The target is a Pseudomonas protein containing an antitoxin Xre/MbcA/ParS-like toxin-binding domain. The site of interest combines a patch of helices with nearby loops and the tail of the sequence shown.

Target: MIQNGISGSLERIAAASRLAEKVFESRPAAAQWMAKPNKALGGSAPVMLCETEIGARQVRSALLALEWGGTV

The binder is an antibody Fv, numbered sequentially along each chain.

Starting design: VH: QVQLVQSGAEVKKPGASVKVSCKASGYTFTRAAIHWVRQAPGQGLEWMGRIDPGDGDTKYAPRLQDRVTMTRDTSTSTVYMELSSLRSEDTAVYYCARLLRVGSNYWGQGTTVTVSS VL: DVVMTQSPLSLPVTLGQPASISCKSSQSLVDSNGNNDLNWFQQRPGQSPRRLIYWASNRASGVPDRFSGSGSGTDFTLKISRVEAEDVGVYYCMQDLQDPFTFGQGTRLEIK

The two are predicted to dock like this:
Amino acid sequence: MIQNGISGSLERIAAASRLAEKVFESRPAAAQWMAKPNKALGGSAPVMLCETEIGARQVRSALLALEWGGTV
Amino acid sequence: QVQLVQSGAEVKKPGASVKVSCKASGYTFTRAAIHWVRQAPGQGLEWMGRIDPGDGDTKYAPRLQDRVTMTRDTSTSTVYMELSSLRSEDTAVYYCARLLRVGSNYWGQGTTVTVSS
Amino acid sequence: DVVMTQSPLSLPVTLGQPASISCKSSQSLVDSNGNNDLNWFQQRPGQSPRRLIYWASNRASGVPDRFSGSGSGTDFTLKISRVEAEDVGVYYCMQDLQDPFTFGQGTRLEIK
């Protein structure tokens, strides 16, 4: 009936990647950020955190903070 | 495309106030802080502060915090910087800027404010 | 306040030759995520500043690859591998680790 598990993770990765591309204004820089372990996110790569809804929200929040441009 | 368009040049006397506007377009206005940076003739850049357009929260450089006020109008996607008790050393070009932590940034064209008696 | 010190303040360069600008901060610019919160800006004559480099070494979109940034902690360098006529202007480093954001004094690059 519903195939949300696999497509859910792929959809979360796609959404986070689109936001990263917008914020960095560079597909290579966004891809690098998405793939690299991130200390602020507990040491996991953003792409791996997108396996869950909670992880994807953390990734989105990190990107929005970079876009906002104040101090962390 | 992101654009910041500032109000025109101002000539003021010492002791007056000036209010400079910065209209943003090409992005979601509430998503990024707007910073103000000034540059006196022949001098370097000085950060004056920033405003969060979402809730209006501000941070000001300590040197200026007693004289600067930043506000915004979300309905027109416009921020304002007001500097009071003007002195001749406030003569400068005033820039608004969208300074993300990463990537490119976007600056207004600058507003010349001249303070002379 | 974090003090940013640039050297040299005036940099005459022969067209086609490399240029190097130093920026030193009064304290480490490494943030809690391990990034160096150091930016380089270019201001051409009569224009608004534009960012060339963020996080010490990352080029902003549209910046030619002859510009490169390096360094960490308190010592940073901007290099131009081959100076072109359009590179004339003033270069500023800026820290965005903490409020207030602060700029170096600027380095004026000229073709001699």

All structures and binding outcomes here come from computer prediction, with nothing measured in the lab. Each variant is compared with its parent, the best design so far.

## Heavy-chain 52

Heavy-chain D52 rests against the target's W68. What happens with D to L at position 52?

Result: The variant is predicted to bind far more weakly, and no reliable pose emerges. Leucine is similar in size but hydrophobic, so this spot may need a polar side chain.

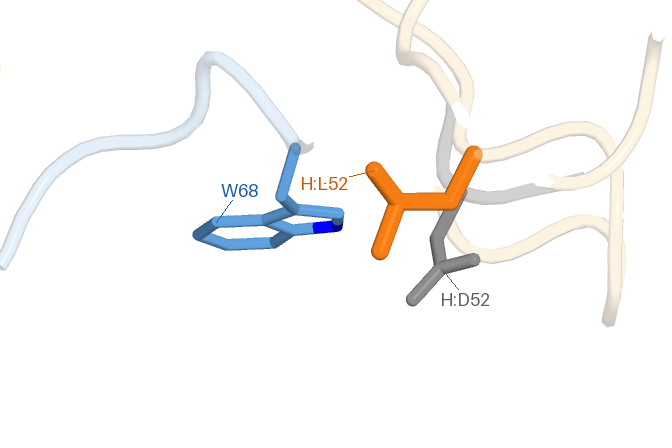
Heavy-chain D to L at position 52 beside target W68, with the old side chain gray, the new one orange and the target blue. Here and below, any dashes link polar atoms that lie close in one sampled model; the text goes by what most predictions agree on, which may be fewer bonds.

## Heavy-chain 31 and 50

Heavy-chain R31 touches target L64 and forms a salt bridge with E67, but sits near the like-charged K22. Heavy-chain R50 lies against target W68 and G70. What does R to A at both positions do?

Result: Predicted binding is sharply impaired, and the antibody's placement becomes uncertain. Alanine probably leaves gaps, though either swap could be responsible.

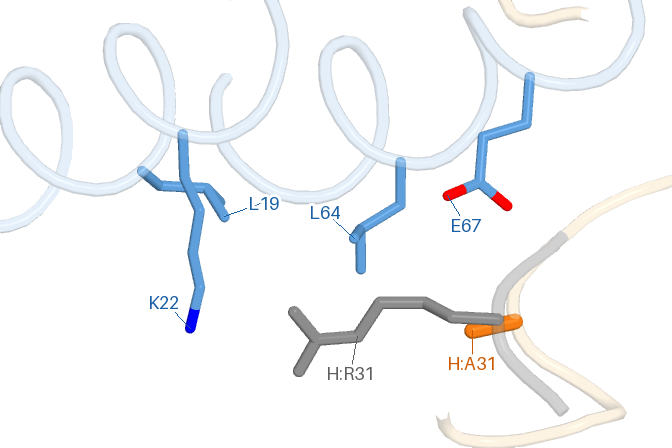
Heavy-chain R to A at position 31, with target K22, L64 and E67.

## Heavy-chain 101

Heavy-chain R101 touches target L66 and G69 and hydrogen-bonds to the backbones of L66 and G70. How does R to Q at position 101 fare?

Result: The swap is predicted to diminish binding greatly, leaving no dependable pose. Glutamine may lack the reach and hydrogen-bonding pattern that arginine offers the target's tail.

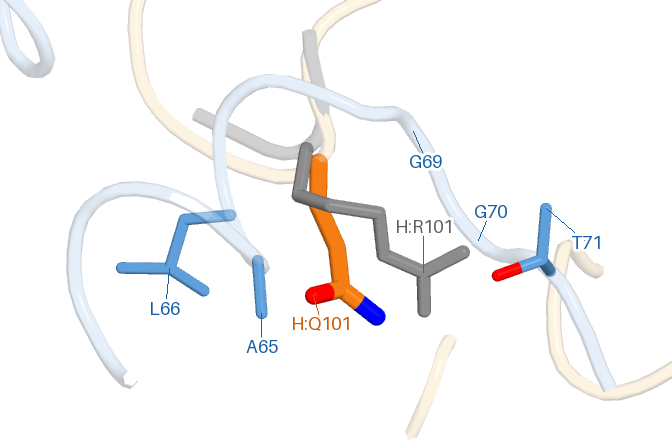
Heavy-chain R to Q at position 101, with target L66, G69 and G70.

## Heavy-chain 105 and light-chain 101

Heavy-chain N105 has no lasting target contact, and light-chain F101 only grazes target G69 and T71. What about N to A at heavy-chain position 105 with F to R at light-chain position 101?

Result: The pair is predicted to improve binding and becomes the parent. The new arginine hydrogen-bonds to the backbone of target G69, while heavy-chain H35 loses its bond there. Heavy-chain S104 gains a backbone hydrogen bond to target E25. The alanine still makes no stable contact but might influence its loop's shape, so the credit remains open.

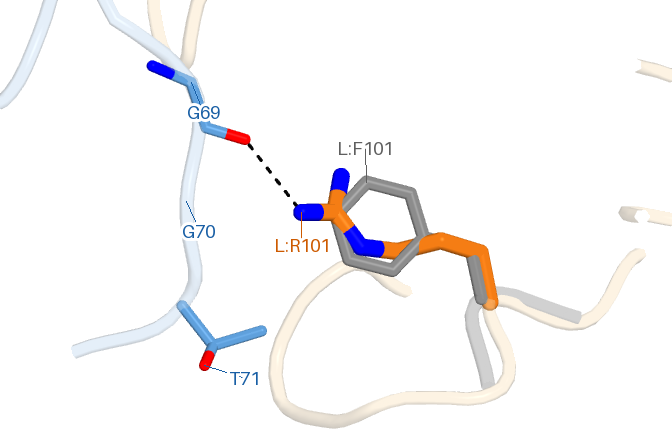
Light-chain F to R at position 101, with target G69, G70 and T71.

## Heavy-chain 33 and light-chain 54

Heavy-chain A33 nestles against target W68, their backbones hydrogen-bonded, and light-chain Y54 meets target F24. What follows from A to W at position 33 and Y to L at position 54?

Result: This variant is predicted to bind much more weakly, with no clear docking position. Tryptophan may crowd W68, or leucine may fit F24 poorly.

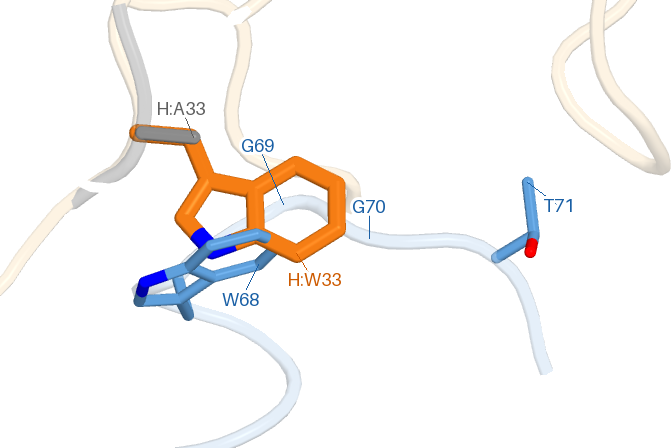
Heavy-chain A to W at position 33, overlaid on the parent's pose near target W68 and G69.

## Heavy-chain 98 and 104

Heavy-chain R98 forms a salt bridge with target E67, and heavy-chain S104 hydrogen-bonds to target E25. What is the effect of R to S at position 98 plus S to N at position 104?

Result: Together they are predicted to impair binding severely, and the pose is unresolved. Disturbing the partner of either glutamate could explain it.

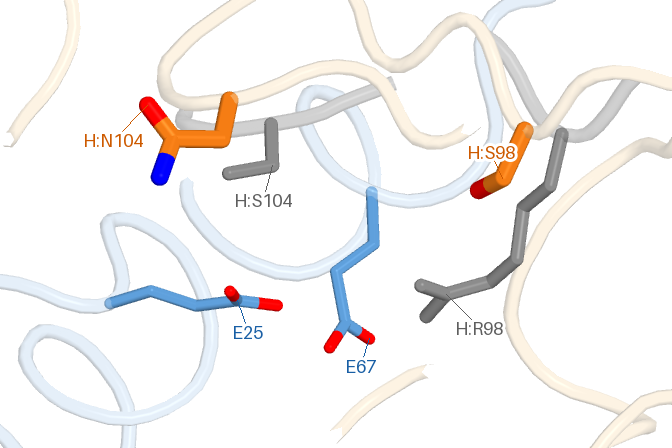
Heavy-chain R to S at position 98 and S to N at position 104, with target E25 and E67.

## Position 101 in both chains

Heavy-chain R101 hydrogen-bonds to the target backbone at L66 and G70, and light-chain R101 does so at G69. What if both chains take R to K at position 101?

Result: Much weaker binding is predicted, without a trustworthy pose. Lysine keeps the positive charge, suggesting that arginine's flat, branched tip matters in at least one chain.

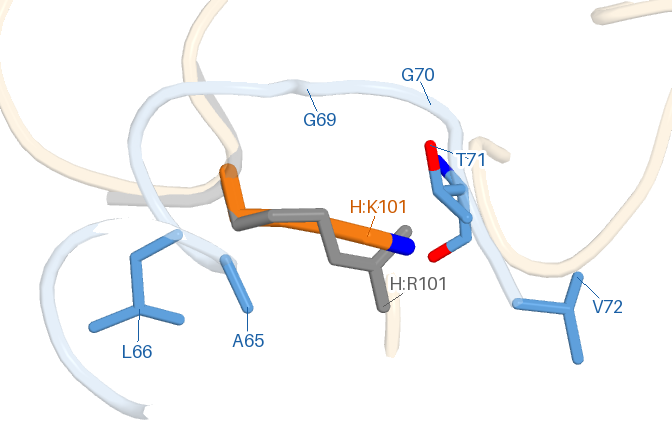
Heavy-chain R to K at position 101, with target L66, G69 and G70.

## Heavy-chain 31 and 100

In the parent, heavy-chain R31 pairs with target E67 but lies near the positive K22 and R60. Heavy-chain L100 also touches E67. How do R to F at position 31 and L to P at position 100 perform?

Result: The variant is predicted to bind more tightly, and both swaps carry forward. Phenylalanine only brushes target E67 and W68, while proline keeps the E67 contact. Relief of charge repulsion or a stiffer loop might account for the gain.

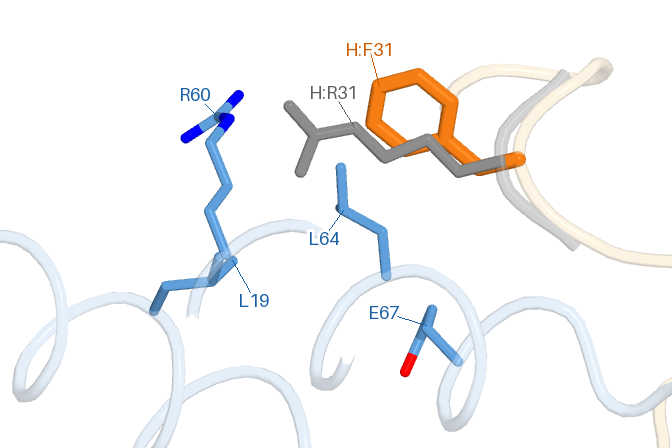
Heavy-chain R to F at position 31, with target R60, L64 and E67.

## Heavy-chain 102 and light-chain 54

Heavy-chain V102 sits against target V23, F24 and L66, and light-chain Y54 also contacts F24. What comes of V to M at position 102 with Y to M at position 54?

Result: The swaps are predicted to diminish binding steeply, and no convincing pose remains. Flexible methionine may fit this hydrophobic patch less well at either position.

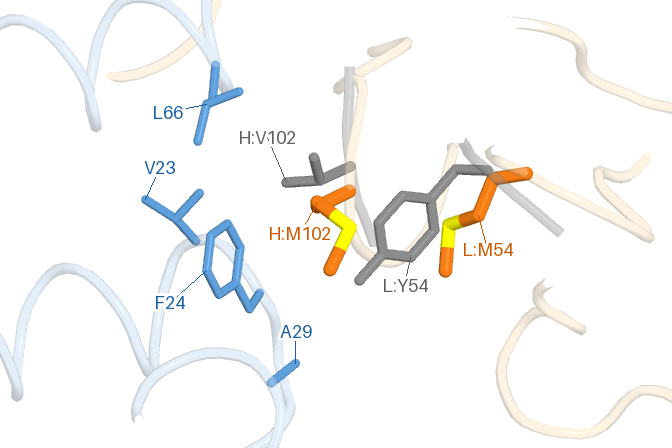
Heavy-chain V to M at position 102 and light-chain Y to M at position 54, with target V23, F24 and L66.

## Light-chain 54

Light-chain Y54 leans on target F24. What does Y to G at position 54 do alone?

Result: It is predicted to impair binding. Glycine makes no lasting contact, and other contacts lapse: heavy-chain V102 with target L66, heavy-chain Y106 with target E25, and light-chain N33's packing against target A40. New hydrogen bonds from light-chain N33 and S61 to target K39 and E25, respectively, apparently fail to compensate. The ring probably helps seat its neighbors.

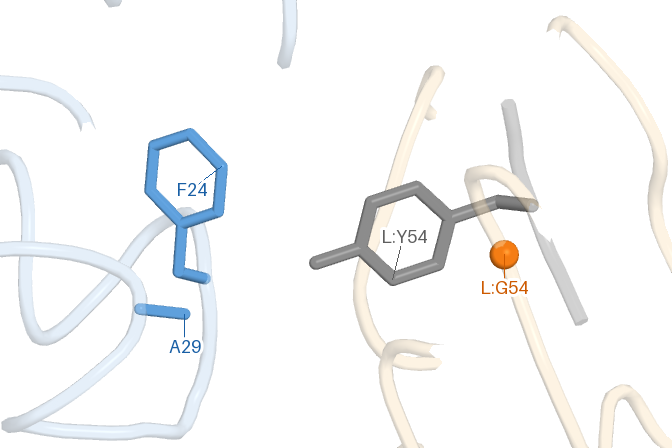
Light-chain Y to G at position 54, with target F24 and A29.

## Heavy-chain 32

Heavy-chain A32 scarcely reaches target E67 and W68. How does A to L at position 32 compare?

Result: The variant is predicted to bind far more weakly, although leucine now packs against E67. The contacts do not explain the loss.

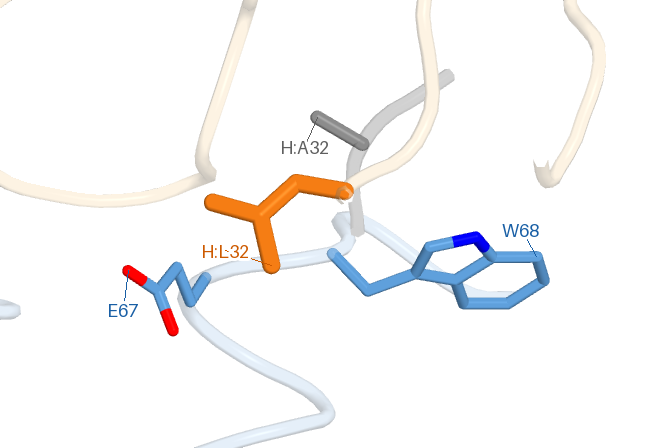
Heavy-chain A to L at position 32, with target E67 and W68.

## Heavy-chain 103 and light-chain 54

Heavy-chain G103 skims target V23, F24 and E25, while light-chain Y54 contacts F24. What happens with G to K at position 103 and Y to F at position 54?

Result: Predicted binding is greatly diminished. Lysine packs against all three target residues and forms salt bridges with E25 and E67, and phenylalanine retains the F24 contact. However, heavy-chain R50 leaves target W68, and heavy-chain S104 loses its backbone bond to E25. The loop may need glycine's flexibility, or the tyrosine hydroxyl may matter.

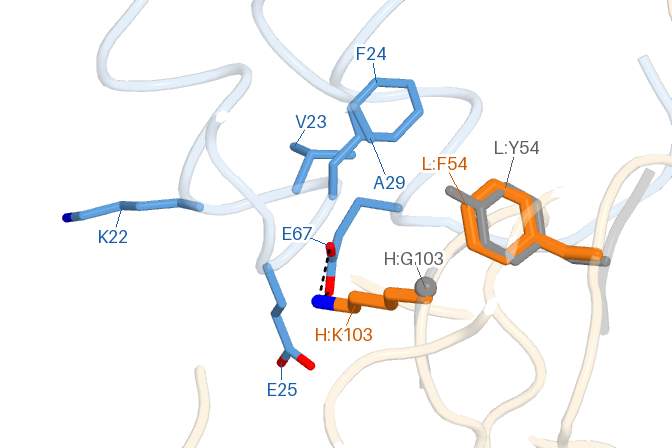
Heavy-chain G to K at position 103 and light-chain Y to F at position 54, with target V23, F24, E25 and E67.

## Heavy-chain 52 and light-chain 31

Heavy-chain D52 touches target W68, and light-chain D31 touches target V72. What does D to E at both positions bring?

Result: The pair is predicted to impair binding heavily. Heavy-chain E52 hydrogen-bonds to W68, while light-chain E31 has no consistent contact. Charge is unchanged, so extra length at one or both positions is the likely problem.

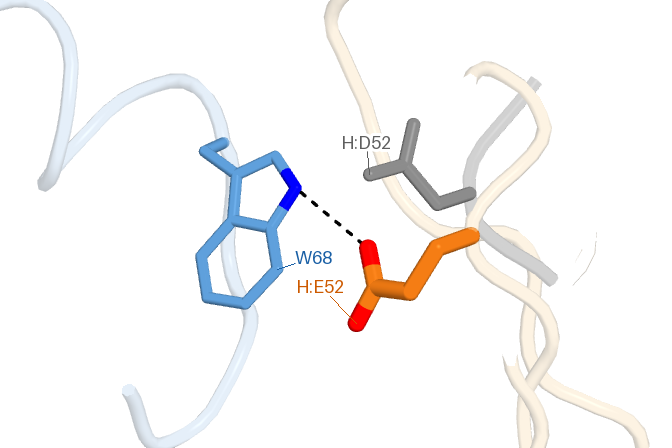
Heavy-chain D to E at position 52, with target W68.

## Heavy-chain 100 and 101

Heavy-chain P100 contacts target E67, and heavy-chain R101 spans target L66, G69 and G70. What about P to T at position 100 with R to S at position 101?

Result: This variant is predicted to bind much more weakly, and the pose shifts. Threonine still touches E67, and serine contacts and hydrogen-bonds to L66, but arginine's links to G69 and G70 vanish. Lost reach is a plausible cause, though removing proline may contribute.

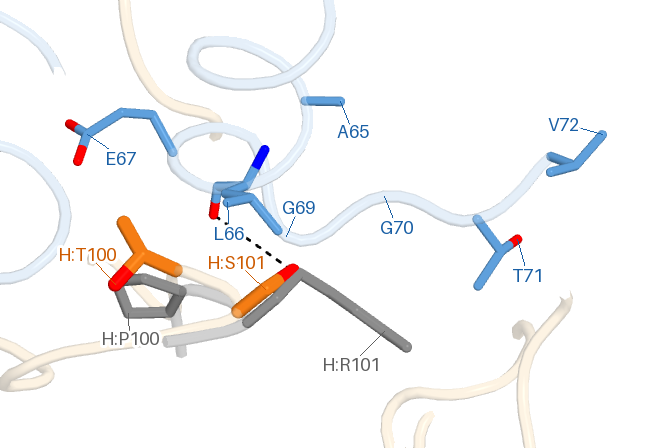
Heavy-chain P to T at position 100 and R to S at position 101, with target L66, E67, G69 and G70.

## Light-chain 101

Light-chain R101 hydrogen-bonds to the backbone of target G69. How does R to F at position 101, restoring the starting residue, fare?

Result: The swap is predicted to boost binding and is kept. Phenylalanine settles against target T71, and heavy-chain H35 regains its bond to G69. Arginine may have been competing with that histidine.

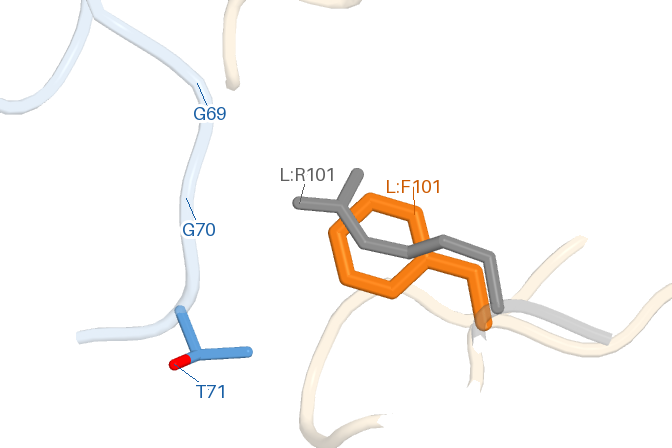
Light-chain R to F at position 101, with target G69, G70 and T71.

## What the predictions favor

That last variant is the best overall and is predicted to bind far more tightly than the start. It carries three heavy-chain swaps, none tested alone: R to F at position 31, L to P at position 100 and N to A at position 105.

Final design: VH: QVQLVQSGAEVKKPGASVKVSCKASGYTFTFAAIHWVRQAPGQGLEWMGRIDPGDGDTKYAPRLQDRVTMTRDTSTSTVYMELSSLRSEDTAVYYCARLPRVGSAYWGQGTTVTVSS VL: DVVMTQSPLSLPVTLGQPASISCKSSQSLVDSNGNNDLNWFQQRPGQSPRRLIYWASNRASGVPDRFSGSGSGTDFTLKISRVEAEDVGVYYCMQDLQDPFTFGQGTRLEIK

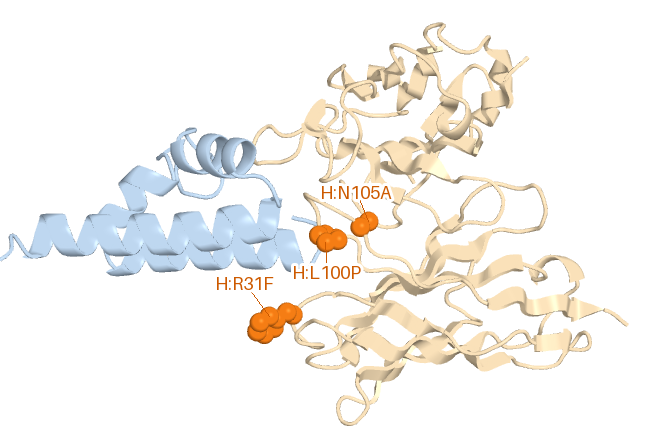
The final complex, with the target pale blue, the binder pale orange and side chains that differ from the start as orange spheres.

For the target's hydrophobic patch of V23, F24, W33 and L66, the predictions favor compact heavy-chain V102 alongside aromatic light-chain Y54 and W55. The target's glutamates take polar heavy-chain partners: R98 for E67, and S104 and Y106 for E25.

Around target W68, the favored heavy chain has small A33, long R50 and short, acidic D52. Heavy-chain R101 and H35 hydrogen-bond to the tail's backbone, while light-chain F101 supplies a ring against target T71.

The predictions argue against replacing heavy-chain R101, putting leucine at heavy-chain 32 or 52, or stripping the side chain from light-chain 54. Conserving charge or adding salt bridges is no guarantee: this target appears to want side chains whose length and shape preserve the surrounding contacts.